# Shaping a minibinder for a NifU-like protein

A tyrosine stood out from a helix near the target's N-terminus, at the heart of a site that mixed hydrophobic side chains with charged ones. The target was a NIF system FeS cluster assembly NifU N-terminal domain-containing protein from Lactobacillaceae, and its partner was a 68-residue minibinder with three helices.

Target sequence: MGLSKLDNLYRQVILEHATHPHHHGSLDDSEKTIELRNPTCGDVLKVELIMANDKVQKVAFSGTGCTISQASASMMTDEIIGKSKEEIEEMVTIFSEMVMGQEIDDDLLGEAAILEGVAQFPARIKCATLAWKAAYQAVNLEN

Starting binder: SLNFSDNEIRAIVIAGIMPPIERIKAQGLSSPVARRFMGRIYRKMRGLSEKLQREVIQEIFDELRKGQ

Modelled complex:
């Protein structure tokens, strides 16, 4: 008896985020906008933020990408709502460490910790990190 | 843009499940890693039938018993 039911559960989570991404679209009054491209796979993602009280009030992402980049962006938007700039910087650092194969405390990553296995697939690391890098740059934009 | 095959997604998933399982074996069921892992699993199972929920939990405990 293997872990086939657990494997299917994780796969369904990834596919649902990729095919019905959360916060997909644009913000009419975006305060912070970053667009990044992954030249290896051709992914292009735009992340838009509205901040209130030094925390993310609204987020959206758009663009084109592979299953992993879309799922990662969808999960990232869920996790950063309500977070401060400093919390997001820490989350992005920890996410990047995770997909590079480092041992991390995954409490800060929430659902996005499901992407840990990307570390075994170096060609997909940039796919997984693209949205998180865009979020990091967006929160670091000066008003 | 590039799309992953279903087989590639499955391989990534498998590679992400086993390291937490191995950490739980090393640190014990009372460890923070076990609480976080099981918490994630319970949240993901909320829409599933009771039968399937029990089967997922049974798979995890069966895997944890290997190598004990």
């Amino acid at each position: 008896m293997g872990l086939s039911k657990l494997d299917n559960l994780y796969r369904q989570v990834i596919l649902e985020h990729a095919t019905h991404p959360h916060h997909h679209g644009s913000l009419d009054d975006s305060e912070k906008t970053i667009e990044l491209r992954n030249p290896t796979c051709g992914d292009v993602l735009k992340v838009e933020l509205i901040m209130a009280n030094d925390k993310v009030q609204k987020v959206a992402f758009s663009g084109t990408g592979c299953t992993i980049s879309q799922a990662s962006a969808s999960m990232m938007t869920d996790e950063i709502i309500g977070k401060s700039k400093e919390e997001i910087e820490e989350m992005v650092t920890i996410f990047s460490e995770m997909v590079m194969g480092q041992e991390i405390d995954d409490d800060l990553l929430g659902e996005a910790a499901i992407l840990e296995g990307v570390a075994q697939f170096p060609a997909r690391i940039k796919c997984a990190t693209l949205a998180w890098k865009a979020a990091y740059q967006a929160v670091n934009l000066e008003n | 843009s590039l799309n992953f095959s279903d087989n590639e997604i499955r391989a990534i998933v498998i590679a992400g499940i086993m390291p937490p399982i191995e950490r739980i074996k090393a640190q014990g069921l009372s460890s923070p890693v076990a609480r976080r892992f099981m918490g994630r699993i319970y949240r993901k199972m909320r829409g599933l039938s009771e039968k399937l929920q029990r089967e997922v939990i049974q798979e995890i405990f069966d895997e944890l018993r290997k190598g004990q």

All structures and outcomes described here were computed by a model, and none was measured in an experiment.

In the starting complex, that tyrosine, Tyr10, lay against the binder's Val13, Ile17 and Ile41. The binder's second helix also reached an acidic stretch of the target, Asp105 to Asp107, while its third ran past the target's N-terminus. Each design was compared with the baseline, the best sequence up to that point, and only a mutation that improved on it was carried forward.

1. I9L changed a first-helix isoleucine that rested against the target's Arg11, Ile14, Thr67 and Ile68. The predicted effect was neutral. Leucine kept Arg11 and Ile14 but exchanged the other contacts for target Leu15, apparently an even trade.

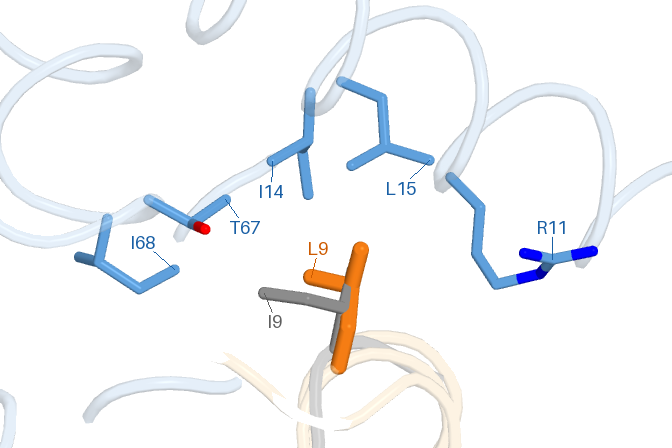
I9L, with the old side chain in gray, the new one in orange, and target Arg11, Ile14, Leu15, Thr67 and Ile68 in blue. In every panel, a dashed line is a polar contact in that particular model; the text goes by what most predictions agree on, which may be fewer bonds.

2. F37W enlarged a second-helix phenylalanine that only grazed the target's Leu6 and Tyr10. The result was a large predicted loss. The model could not place this binder reliably, so there were no contacts to explain why.

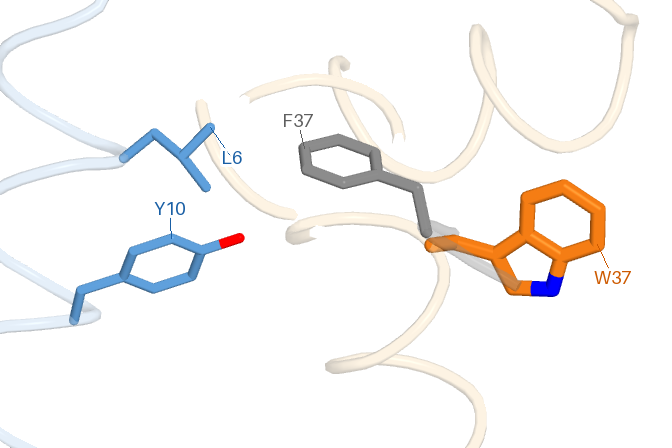
F37W beside target Leu6 and Tyr10.

3. V56I added a carbon to a third-helix valine that touched the target's Lys5. It was predicted to improve binding and became the baseline. Isoleucine kept Lys5 and also reached target Leu6 and Leu9, so the longer side chain probably covered hydrophobic surface that valine had left open.

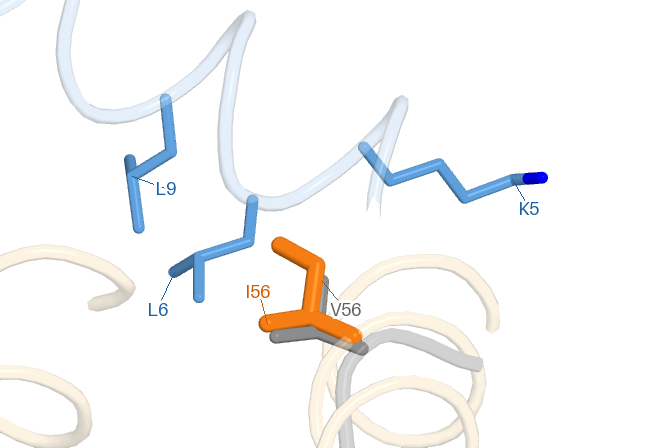
V56I with target Lys5, Leu6 and Leu9.

4. I41V shortened a second-helix isoleucine seated against the target's Leu6 and Tyr10. Predicted binding hardly moved, and Ile41 stayed. Valine reached the same residues, which suggested that the extra carbon was dispensable here.

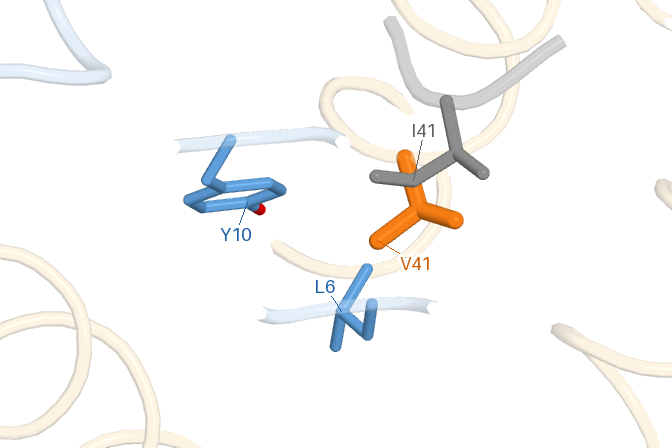
I41V next to target Leu6 and Tyr10.

5. K44L replaced a second-helix lysine that lay along the target's Leu9, Val13 and Ile114. By the model, this design was more likely to bind, making V56I+K44L the baseline. Leucine held those contacts and added target Tyr10 and Glu111, while binder Arg40 gained a hydrogen bond to Tyr10. A largely hydrophobic patch presumably suited leucine better than lysine, whose charged tip is costly to shield from water.

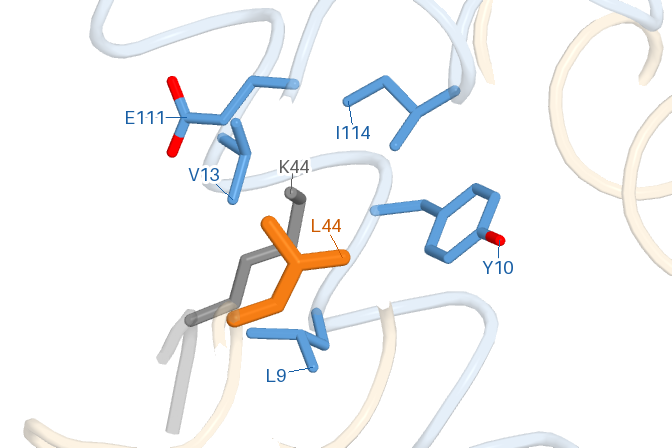
K44L among target Leu9, Tyr10, Val13, Glu111 and Ile114.

6. M18W put tryptophan in place of a first-helix methionine that just brushed the target's Leu3. There was no predicted gain or loss. The ring did settle against Leu3, but covering a residue on the target's terminal loop may have been worth little.

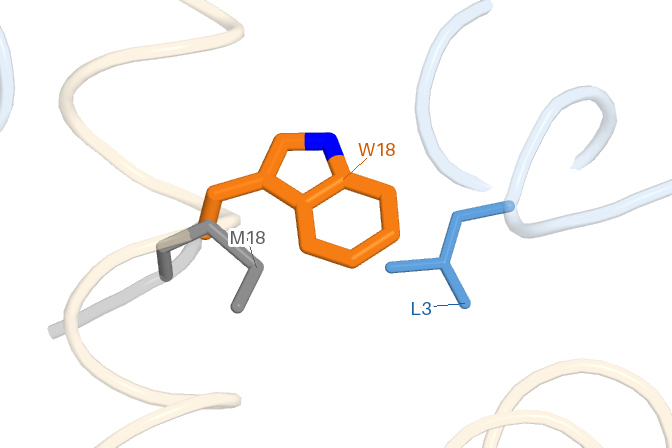
M18W near target Leu3.

7. E8K reversed the charge of a first-helix glutamate that, in this baseline, made only glancing contact with the target's Arg124. The prediction was essentially unchanged. Lysine sat near the like-charged arginine without evident cost, perhaps because water screened the flexible side chains.

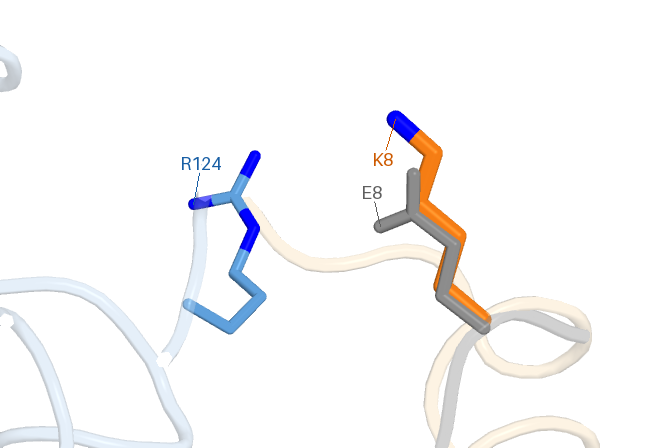
E8K beside target Arg124.

8. F37W was made on the V56I+K44L baseline, where binder Phe37 still only skimmed the target's Leu6 and Tyr10. This time the predicted effect was neutral, and phenylalanine stayed. Tryptophan leaned on Leu6, and binder Arg40 lost its hydrogen bond to Tyr10. The contrast with design 2 suggested that the better-packed interface could absorb the larger ring, although variability in the prediction could also have contributed.

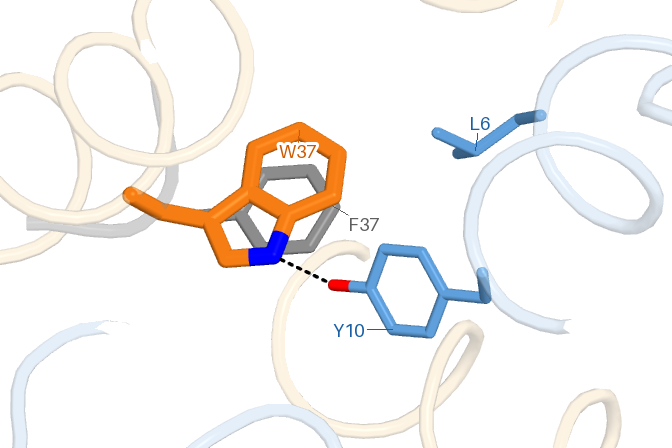
F37W with target Leu6 and Tyr10.

9. V13F introduced an aromatic ring where the binder's first-helix valine nestled among the target's Asp7, Tyr10 and Arg11. The predicted effect was strongly negative. Phenylalanine retained only Tyr10; elsewhere, binder Ile41 lost target Leu6, and binder Arg40 lost its hydrogen bond to Tyr10. The ring was probably too bulky for this spot and disturbed the surrounding fit.

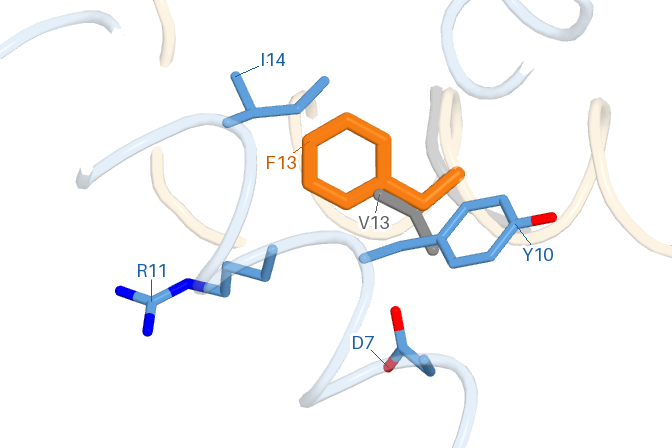
V13F among target Asp7, Tyr10, Arg11 and Ile14.

10. R36Y exchanged a second-helix arginine that lay against the target's Asp105 and Asp107. It was predicted to impair binding severely. No dependable arrangement of the complex emerged, leaving the cause uncertain, but removing a positive charge beside this acidic stretch was a plausible reason.

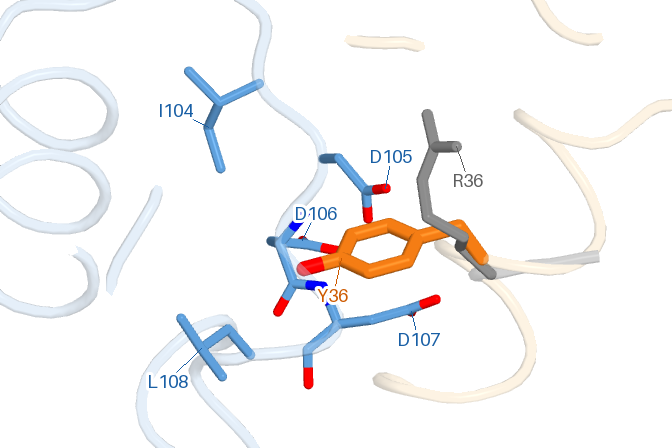
R36Y laid onto the earlier design's pose, with target Ile104, Asp105, Asp106, Asp107 and Leu108.

11. E55D trimmed a third-helix glutamate that touched the target's Lys5. By the model, the design was about as likely to bind as the baseline. Aspartate preserved both the contact and the negative charge, so length seemed to matter little.

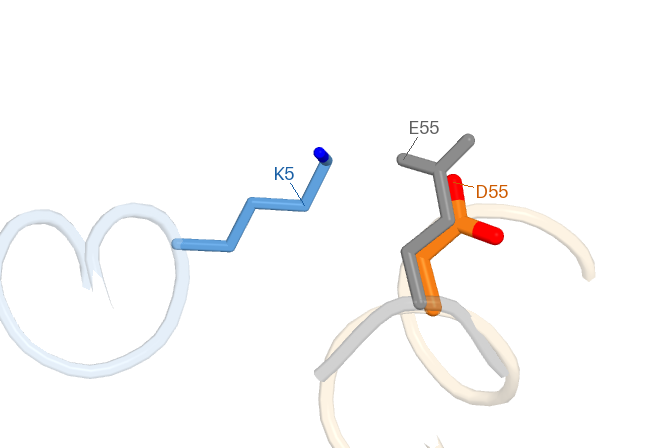
E55D next to target Lys5.

12. E59Q neutralized a third-helix glutamate that touched the target's Gly2, Leu3 and Lys5 and formed hydrogen bonds with the Ser4 side chain and the backbone of Ser4, Lys5 and Leu6. Predicted binding held steady. Glutamine kept everything except the bond to Leu6, and binder Glu55 gained a salt bridge to target Lys5. Hydrogen bonding may have counted for more than charge at this helix end.

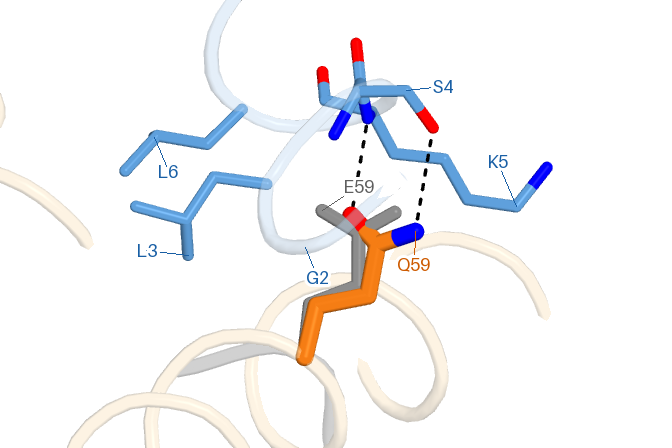
E59Q with target Gly2, Leu3, Ser4, Lys5 and Leu6.

13. I56Y placed tyrosine where the third-helix isoleucine now contacted the target's Lys5 and Leu6. The predicted effect was negligible, so isoleucine remained. Tyrosine touched both and target Leu9, but binder Leu52 lost Lys5 and binder Glu59 lost its bond to the target's Ser4 side chain. Either residue appeared to supply the reach that valine lacked.

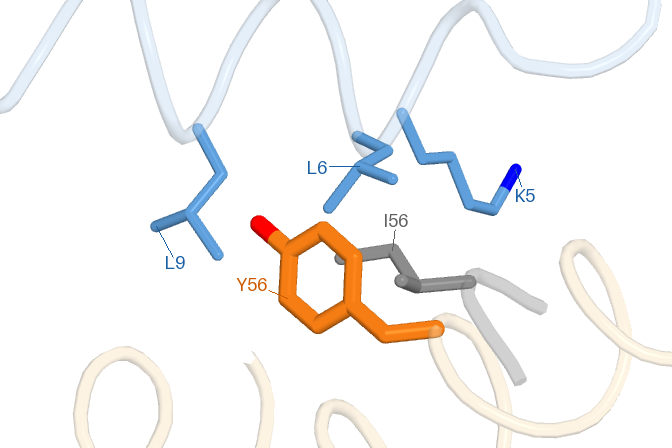
I56Y beside target Lys5, Leu6 and Leu9.

14. R10Q removed the charge from a first-helix arginine that pressed against the target's like-charged Arg11. The model predicted no real change in binding. Glutamine made a hydrogen bond to target Asp7 instead; any relief from repulsion may have been offset by the lost packing.

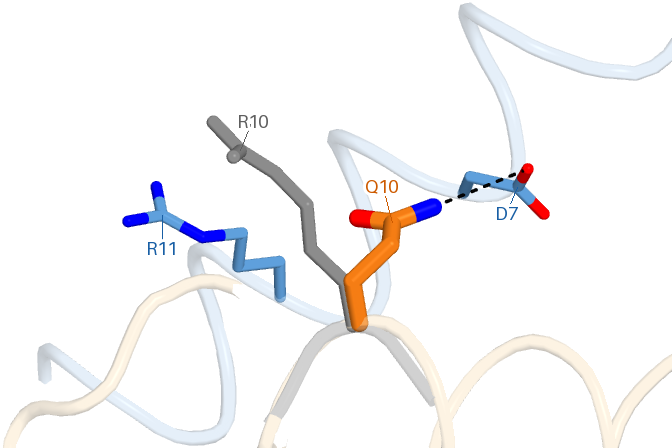
R10Q near target Asp7 and Arg11.

15. P19T replaced a first-helix proline that scarcely reached the target's Gln120. A predicted gain followed, and the mutation joined the baseline. Threonine formed a hydrogen bond to Gln120, which proline's side chain cannot do. Farther along, binder Arg23 gained a hydrogen bond to the backbone of target Gly101, and binder Gln27 gained one to target Glu103. The benefit could have come from the new hydroxyl, from freeing the helix of a proline, or both.

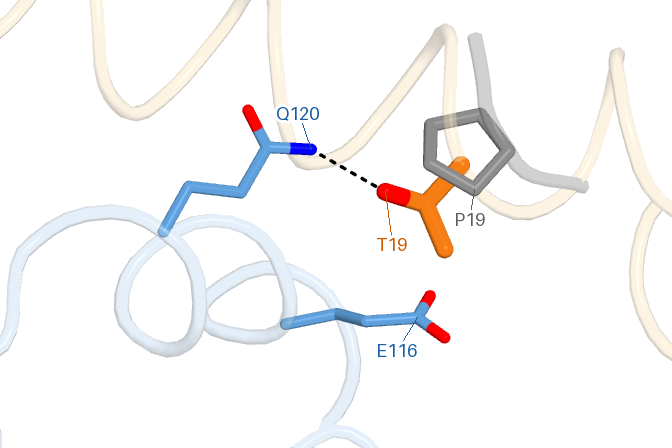
P19T with target Glu116 and Gln120.

16. I9L was made on this baseline, in which binder Ile9 touched only the target's Thr67. As in design 1, predicted binding stayed level. Leucine again turned toward target Arg11, Ile14 and Leu15, while binder Phe4 lost target Cys66, suggesting another exchange of comparable contacts.

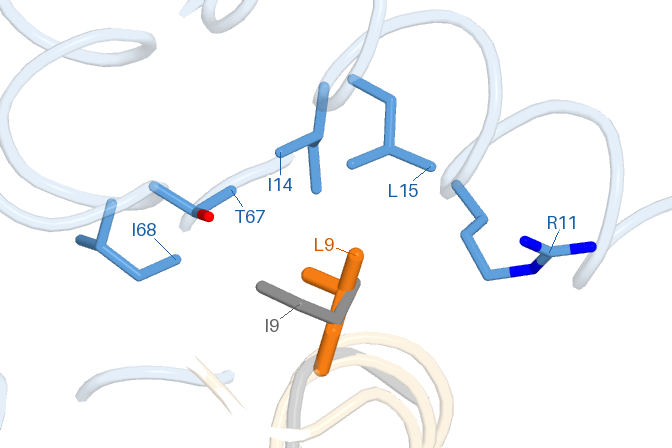
I9L among target Arg11, Ile14, Leu15, Thr67 and Ile68.

17. F4K put lysine in the binder's N-terminal loop, where phenylalanine lay across the target's Cys66, Thr67, Ile68 and Arg124. The design was neither more nor less likely to bind, by the model. Lysine found no lasting partner, though binder Glu8 gained packing against Arg124. Despite its contacts, the ring apparently contributed little.

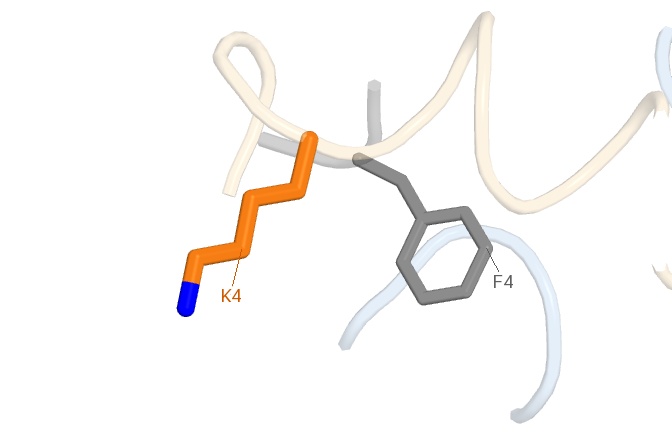
F4K, with the old binder laid onto the new pose and no target residue close enough to be drawn.

The best design overall was design 15, carrying V56I+K44L+P19T. It was predicted to be far more likely to bind than the start, and its interface was modelled with confidence.

Final binder: SLNFSDNEIRAIVIAGIMTPIERIKAQGLSSPVARRFMGRIYRLMRGLSEKLQREIIQEIFDELRKGQ

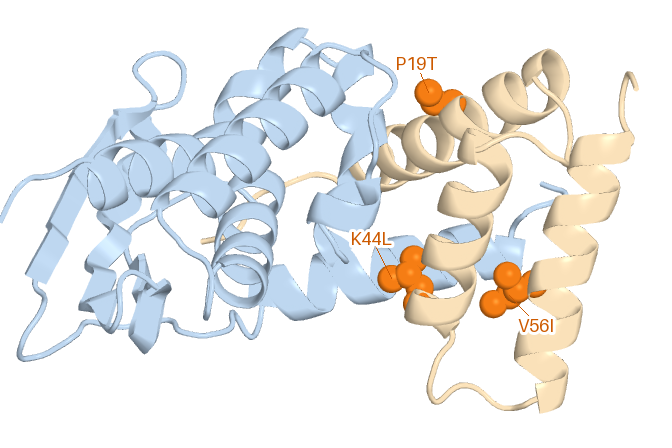
The final complex, with the target in pale blue, the binder in pale orange, and the side chains changed by V56I+K44L+P19T as orange spheres.

The predictions favored a binder that covered the target's Leu6, Leu9, Tyr10 and Ile114 with well-fitted hydrophobic side chains. That meant leucine over lysine at binder position 44, something larger than valine at 56, and either isoleucine or valine at 41. Compact Val13 sat beside Ile17 in the binder's first helix, while binder Ile12 lay against target Ile68, Val118 and Phe121, though neither isoleucine was varied.

Around that core, the model favored threonine over proline at binder position 19, facing target Gln120, and arginine over tyrosine at 36, facing the acidic stretch. Either glutamate or glutamine at 59 supplied hydrogen bonds near the target's N-terminus. Binder positions 4, 8, 9, 10, 18 and 55 tolerated the mutations tried without predicted benefit. The changes to avoid were a bulky ring at 13 and tyrosine in place of Arg36, along with tryptophan at 37, which was neutral in one background and a large predicted loss in another.